# Side-chain substitutions in a minibinder against Q56419

The target is the protein with UniProt accession Q56419.

Target sequence: MEGRTLEEVQEEVFKRHGVLVPKKELEDLAKALEEAGLLLTEKVEARLKEEEEKLKRERPMRLAGLSYPEGEREARAFLEAFRASYPGEGEEARVLLMPHLEPSRVPEVYGAALAALEKTPPPERIYLVGVAHRPLKEKAAALPVPFQTPFGPALPDLPALQALDALLPFELFNTPLAFREEHSLELPLFFLKGRFPEARVLPLLVARRSPELGEALKVVLRDFPGLLVLAVDLSHVGPRFGDTPLTRTLAEEARRRDLGFLERLAEGEPEAALAFLGANPTRIDGVEVVASLLPLLRERKGKVLAHRLDLEAPTLSAVGAGTLVL

Starting binder sequence: GDLIERLEELAEEVIRYLKEHGEEELAREIEEQIKDIIEALKSGDTESAIEILTELAETIARVLHRLGAPEELVQKVAWLIYDVARALGMSPEQFYEIAKRFARAIER

The structures and binding effects described here, however plausible, are computed predictions rather than measurements.

## 1. Ala69 to Trp, Glu72 to Arg, Phe95 to Ile

In the starting binder, Phe95 rests against target Ala166, while Ala69 and Glu72 have no lasting target contact. The variant slightly underperforms in silico, so the starting design remains the parent sequence. Ile95 still meets Ala166, and binder Arg86 gains a salt bridge to target Glu171, but binder Tyr82 leaves target Phe173. No single substitution can be blamed.

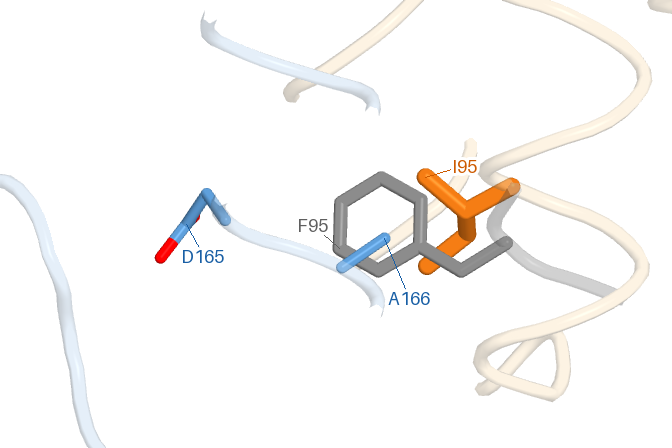
Phe95 to Ile beside target Asp165 and Ala166, with the old side chain gray, the new one orange and target residues blue. Throughout, dashed lines are the polar contacts of just the one model drawn; the text goes by what most predictions agree on, which may be fewer bonds.

## 2. Trp79 to Leu, Arg108 to Phe

Binder Trp79 covers a nonpolar patch formed by target Pro144, Leu158 and Phe173; binder Arg108 has no steady partner. This variant underperforms heavily in silico and is dropped. The complex cannot be modelled reliably, so the new contacts are unknown. Leucine may fit the patch poorly, but the added phenylalanine could also be responsible.

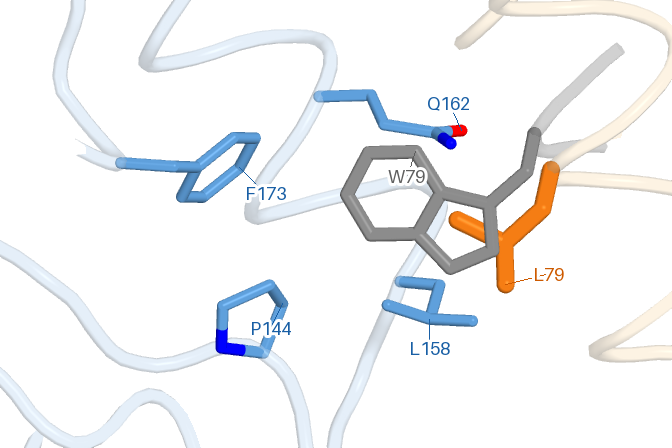
Trp79 to Leu, with target Pro144, Leu158, Gln162 and Phe173.

## 3. Lys76 to Tyr, Phe95 to Ile

Binder Lys76 has no persistent target contact, and Phe95 touches target Ala166. In silico, the pair outperforms the parent sequence by a wide margin and is carried forward. Ile95 keeps the Ala166 contact, while Tyr76 finds no partner. Binder Tyr82 leaves target Phe173 and hydrogen-bonds to the backbone of target Gln162, and binder Arg86 switches from target Asp165 to Glu171. The smaller isoleucine may let the helices settle differently, although it did not suffice alongside the other substitutions of variant 1.

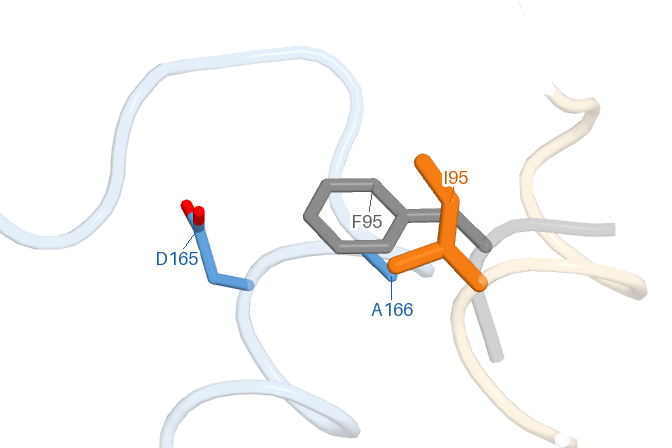
Phe95 to Ile, with target Asp165 and Ala166.

## 4. Tyr76 to Lys, Ile98 to Met

Neither binder residue engages the target steadily. The variant roughly matches the parent sequence in silico and is not kept. Neither replacement gains a contact, and binder Arg104 loses its salt bridge to target Asp223. The tolerated return to lysine suggests that Tyr76 contributed little to the preceding gain.

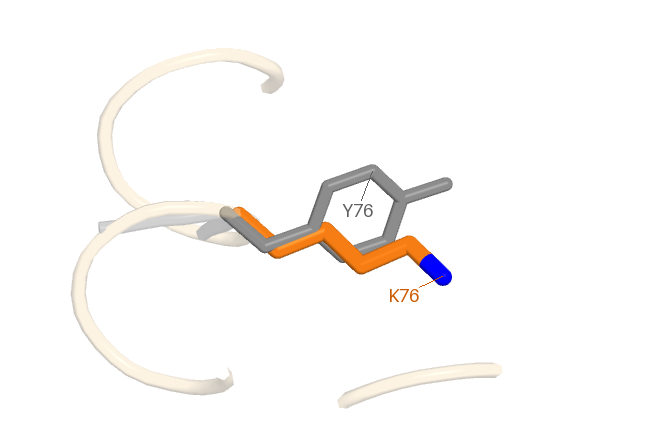
Tyr76 to Lys, with no target residue close enough to draw.

## 5. Tyr82 to Leu, Arg104 to Asn

Binder Tyr82 lies against target Gln162 and Asp165, hydrogen-bonding to both, while binder Arg104 pairs with target Asp223. Replacing them gives a variant that greatly underperforms in silico and is discarded. Leu82 touches only Gln162, and Asn104 merely grazes Asp223. Binder Ala78 also loses its hold on target Leu158 and Gln162. Removing either the ring or the charge could account for the decline.

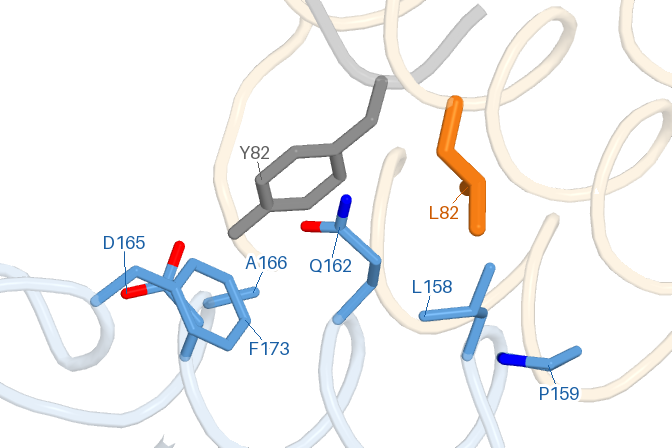
Tyr82 to Leu, with target Leu158, Pro159, Gln162, Asp165, Ala166 and Phe173.

## 6. Tyr76 to Lys, Tyr82 to Met

Binder Tyr76 lacks a steady partner, whereas Tyr82 spans target Gln162 and Asp165. The variant underperforms severely in silico, and the parent sequence stands. Met82 retains only the packing against Gln162, and binder Ala78 again disengages. Since Lys76 is tolerated in variant 4, position 82 is the likely cause: a flexible aliphatic chain seems a poor replacement for a flat ring.

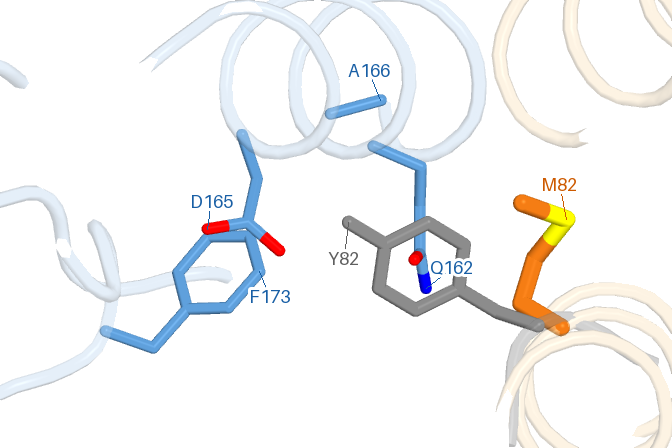
Tyr82 to Met, with target Gln162, Asp165, Ala166 and Phe173.

## 7. Tyr76 to Lys, Asp83 to Tyr

Both residues lie on the binder's fourth helix without lasting target contacts. The result is about level in silico, leaving the parent sequence unchanged. Neither new side chain engages the target, although binder Arg86 regains its salt bridge to target Asp165. An extra aromatic ring apparently offers little without a surface to cover.

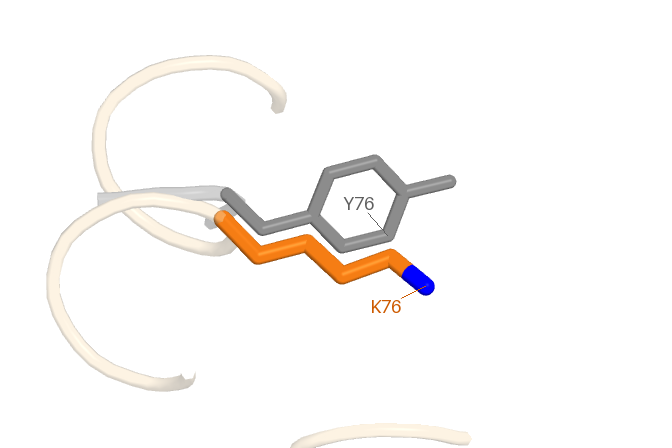
Tyr76 to Lys, with no target residue within drawing range.

## 8. Val74 to Ile, Tyr76 to Lys

Binder Val74, like Tyr76, has no regular contact with the target. This variant slightly outperforms in silico and becomes the parent sequence. The contacts are unchanged and do not explain the gain; isoleucine might improve packing within the binder. Only Ile74 and Ile95 now differ from the start, so Tyr76 is dispensable here.

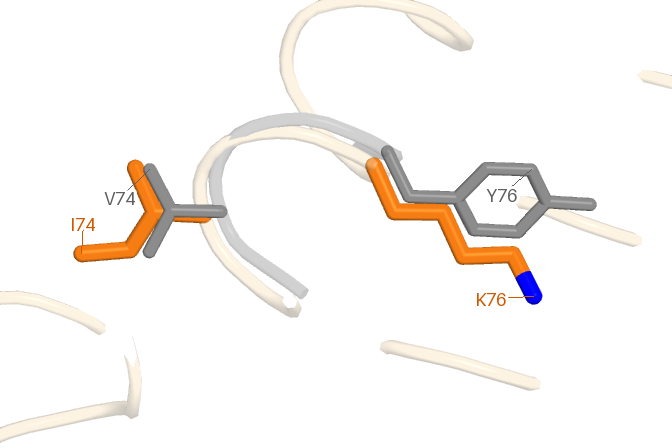
Val74 to Ile and Tyr76 to Lys, with no target residue close enough to draw.

## 9. Trp79 to Ile, Tyr82 to Phe, Arg86 to Lys

Binder Trp79 covers target Pro144, Leu158 and Phe173, binder Tyr82 bonds to target Gln162 and Asp165, and binder Arg86 pairs with target Glu171. In silico the variant performs about as well as the parent sequence, which is retained.

Ile79 touches only Leu158, Phe82 lies against target Pro159 and Gln162, and Lys86 hydrogen-bonds to Gln162 and pairs with Asp165. Set beside variants 5 and 6, this suggests that the ring at position 82 matters more than its hydroxyl, though lysine may compensate. Tryptophan at 79 is not essential in this combination.

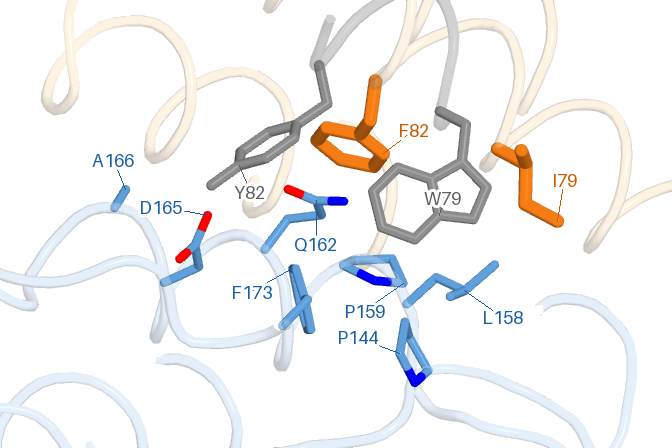
Tyr82 to Phe and Trp79 to Ile, with target residues including Leu158, Pro159, Gln162, Asp165 and Phe173.

## 10. Gln75 to Tyr

Binder Gln75 leans on target Leu158. The substitution makes no appreciable difference in silico and is not adopted. Tyr75 keeps that contact, reaches target Pro156 and hydrogen-bonds to its backbone. The cost of stripping water from the polar groups may offset these additions.

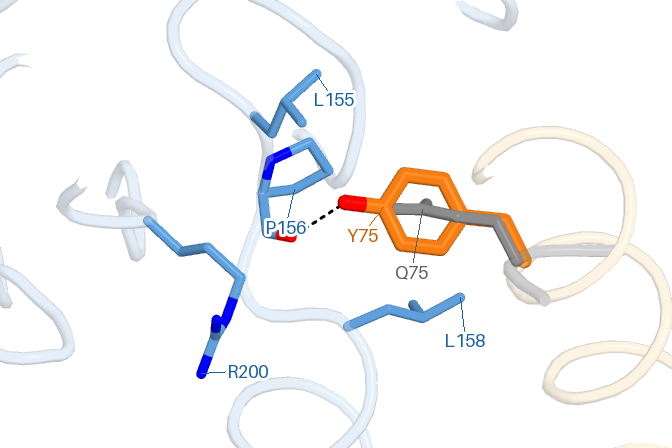
Gln75 to Tyr, with target Leu155, Pro156, Leu158 and Arg200.

## 11. Ile74 to Val, Ile98 to Phe

Neither binder isoleucine touches the target consistently. The variant underperforms sharply in silico and is set aside. The contacts, being unchanged, offer no explanation. However, this sequence differs from the well-tolerated variant 4 only in having phenylalanine instead of methionine at 98. A rigid ring there may disturb the packing of the binder's own helices.

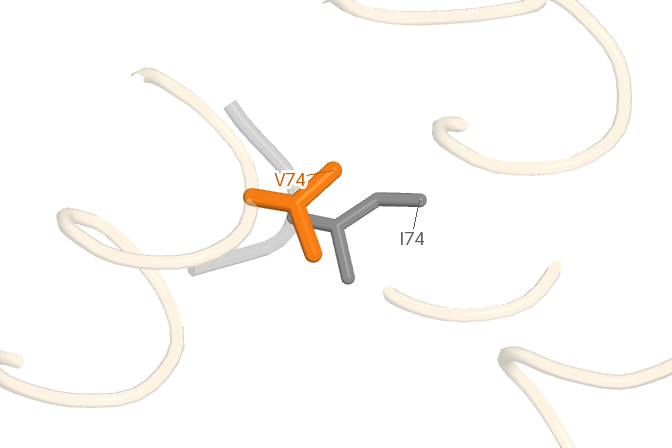
Ile74 to Val, with no target residue within drawing range.

## 12. Gln75 to Met, Ala78 to Ser

Both binder residues touch target Leu158, and the Ala78 backbone hydrogen-bonds to target Gln162. The variant narrowly outperforms in silico and becomes the parent sequence. Met75 extends across target Pro146, Pro156 and Leu158, while Ser78 hydrogen-bonds to Gln162 and leaves Leu158. Methionine plausibly suits the nonpolar prolines, and serine the glutamine amide, but their contributions cannot be separated.

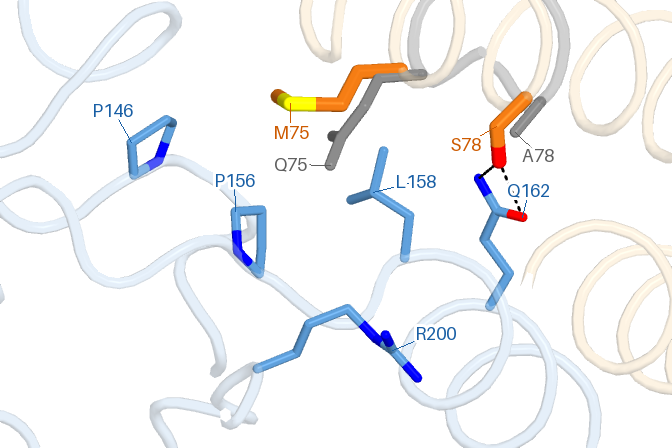
Gln75 to Met and Ala78 to Ser, with target Pro146, Pro156, Leu158, Gln162 and Arg200.

## 13. Val63 to Leu

Val63, on the binder's third helix, has no steady target partner. The variant is on a par with the parent sequence in silico and is not retained. Leu63 also finds no partner. Binder Ser78 gains target Leu158, while binder Met75 and Glu107 lose target Pro146 and Arg125 respectively, shifts that may be minor or may cancel.

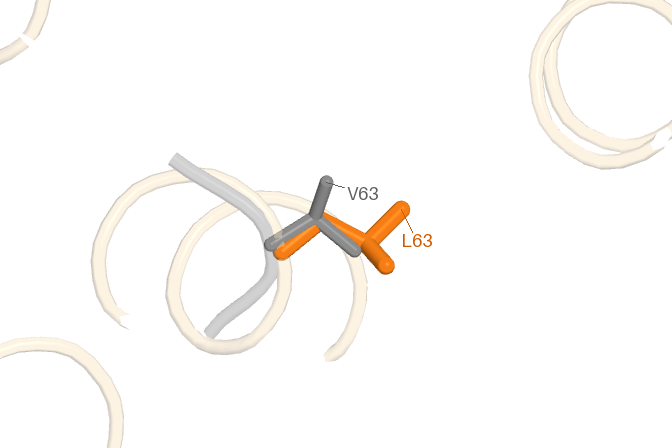
Val63 to Leu, with no target residue close enough to draw.

## 14. Ile74 to Val, Met75 to Gln, Ser78 to Gly

Binder Met75 covers target Pro146, Pro156 and Leu158, binder Ser78 bonds to target Gln162, and Ile74 has no lasting contact. This combination underperforms in silico and is dropped. Gln75 reaches only Leu158, and Gly78 bonds to Gln162 through its backbone. Undoing earlier substitutions probably contributes, and glycine may also destabilize the helix.

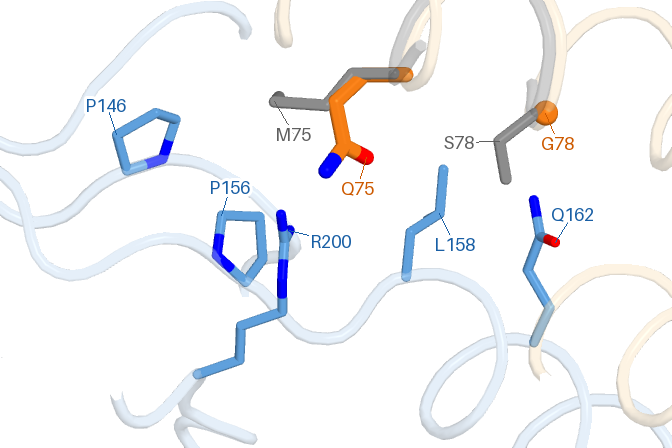
Met75 to Gln and Ser78 to Gly, with target Pro146, Pro156, Leu158, Gln162 and Arg200.

## 15. Tyr96 to Met, Ala99 to Leu

Binder Tyr96 nestles among target Ala163, Leu167, Val219, Val220, Asp223 and Phe224, hydrogen-bonding to Asp223 and the Val219 backbone. Binder Ala99 meets target Pro159 and Ala163. In silico the variant underperforms, so the parent sequence stays. Met96 keeps only Ala163 and Asp223, without hydrogen bonds, while Leu99 adds target Gln162. Poorer filling of the tyrosine's site is a likely cause, though crowding by leucine is also possible.

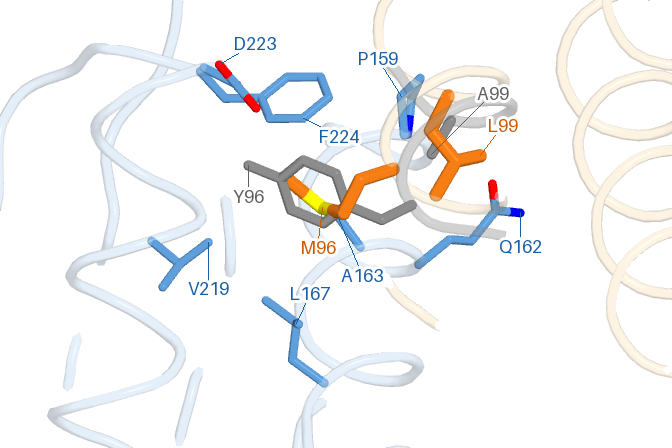
Tyr96 to Met and Ala99 to Leu, with target Pro159, Gln162, Ala163, Leu167, Val219, Asp223 and Phe224.

## 16. Ala87 to Arg, Ala103 to Ser

Binder Ala103 sits against target Pro159 and Phe224, whereas Ala87 has no regular partner. The variant outperforms slightly in silico, and both substitutions are kept. Ser103 preserves the packing and adds a hydrogen bond to target Arg125, and binder Phe102 now reaches Pro159. That bond is a plausible source of the gain, but Arg87, despite making no steady contact, could help indirectly.

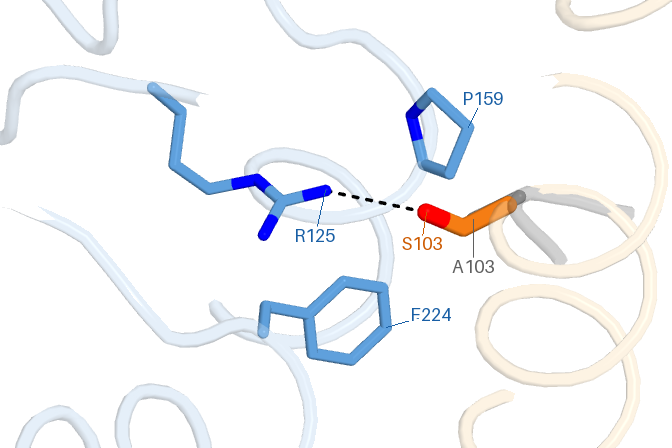
Ala103 to Ser, with target Arg125, Pro159 and Phe224.

## What the target asks of a binder

Variant 16 is the best design overall and far outperforms the start in silico. It carries Ile74, Met75, Ser78, Arg87, Ile95 and Ser103.

Final binder sequence: GDLIERLEELAEEVIRYLKEHGEEELAREIEEQIKDIIEALKSGDTESAIEILTELAETIARVLHRLGAPEELIMKVSWLIYDVARRLGMSPEQIYEIAKRFSRAIER

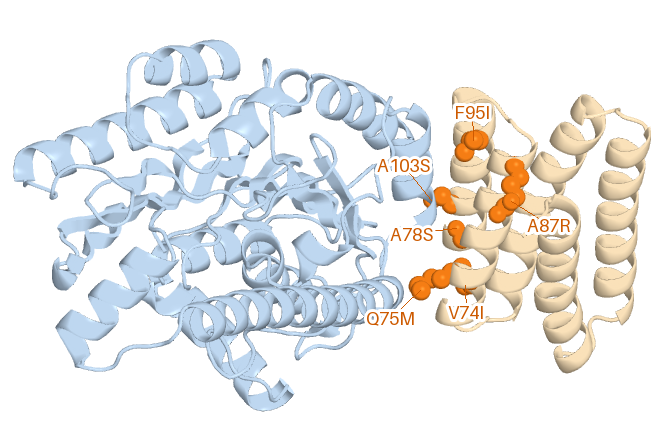
The final complex, with the target pale blue, the binder pale orange and side chains that differ from the start as orange spheres.

The modelled interface rests on the binder's fourth and fifth helices. On the fourth, the predictions favor methionine at 75 against the target's prolines, together with serine at 78 facing target Gln162. Position 79 supplies nonpolar cover for target Leu158, and position 82 appears to need an aromatic ring. A positive charge at 86 pairs with target Asp165 or Glu171.

On the fifth helix, the favored pattern is isoleucine at 95 over target Ala166, tyrosine at 96 reaching target Val219 and Asp223, small residues at 99 and 103 beside target Pro159, and arginine at 104 opposite Asp223.

The predictions argue against leucine or methionine at 82 and phenylalanine at 98. Leucine at 79, glycine at 78 and methionine at 96 also warrant caution, although each appears only alongside other substitutions.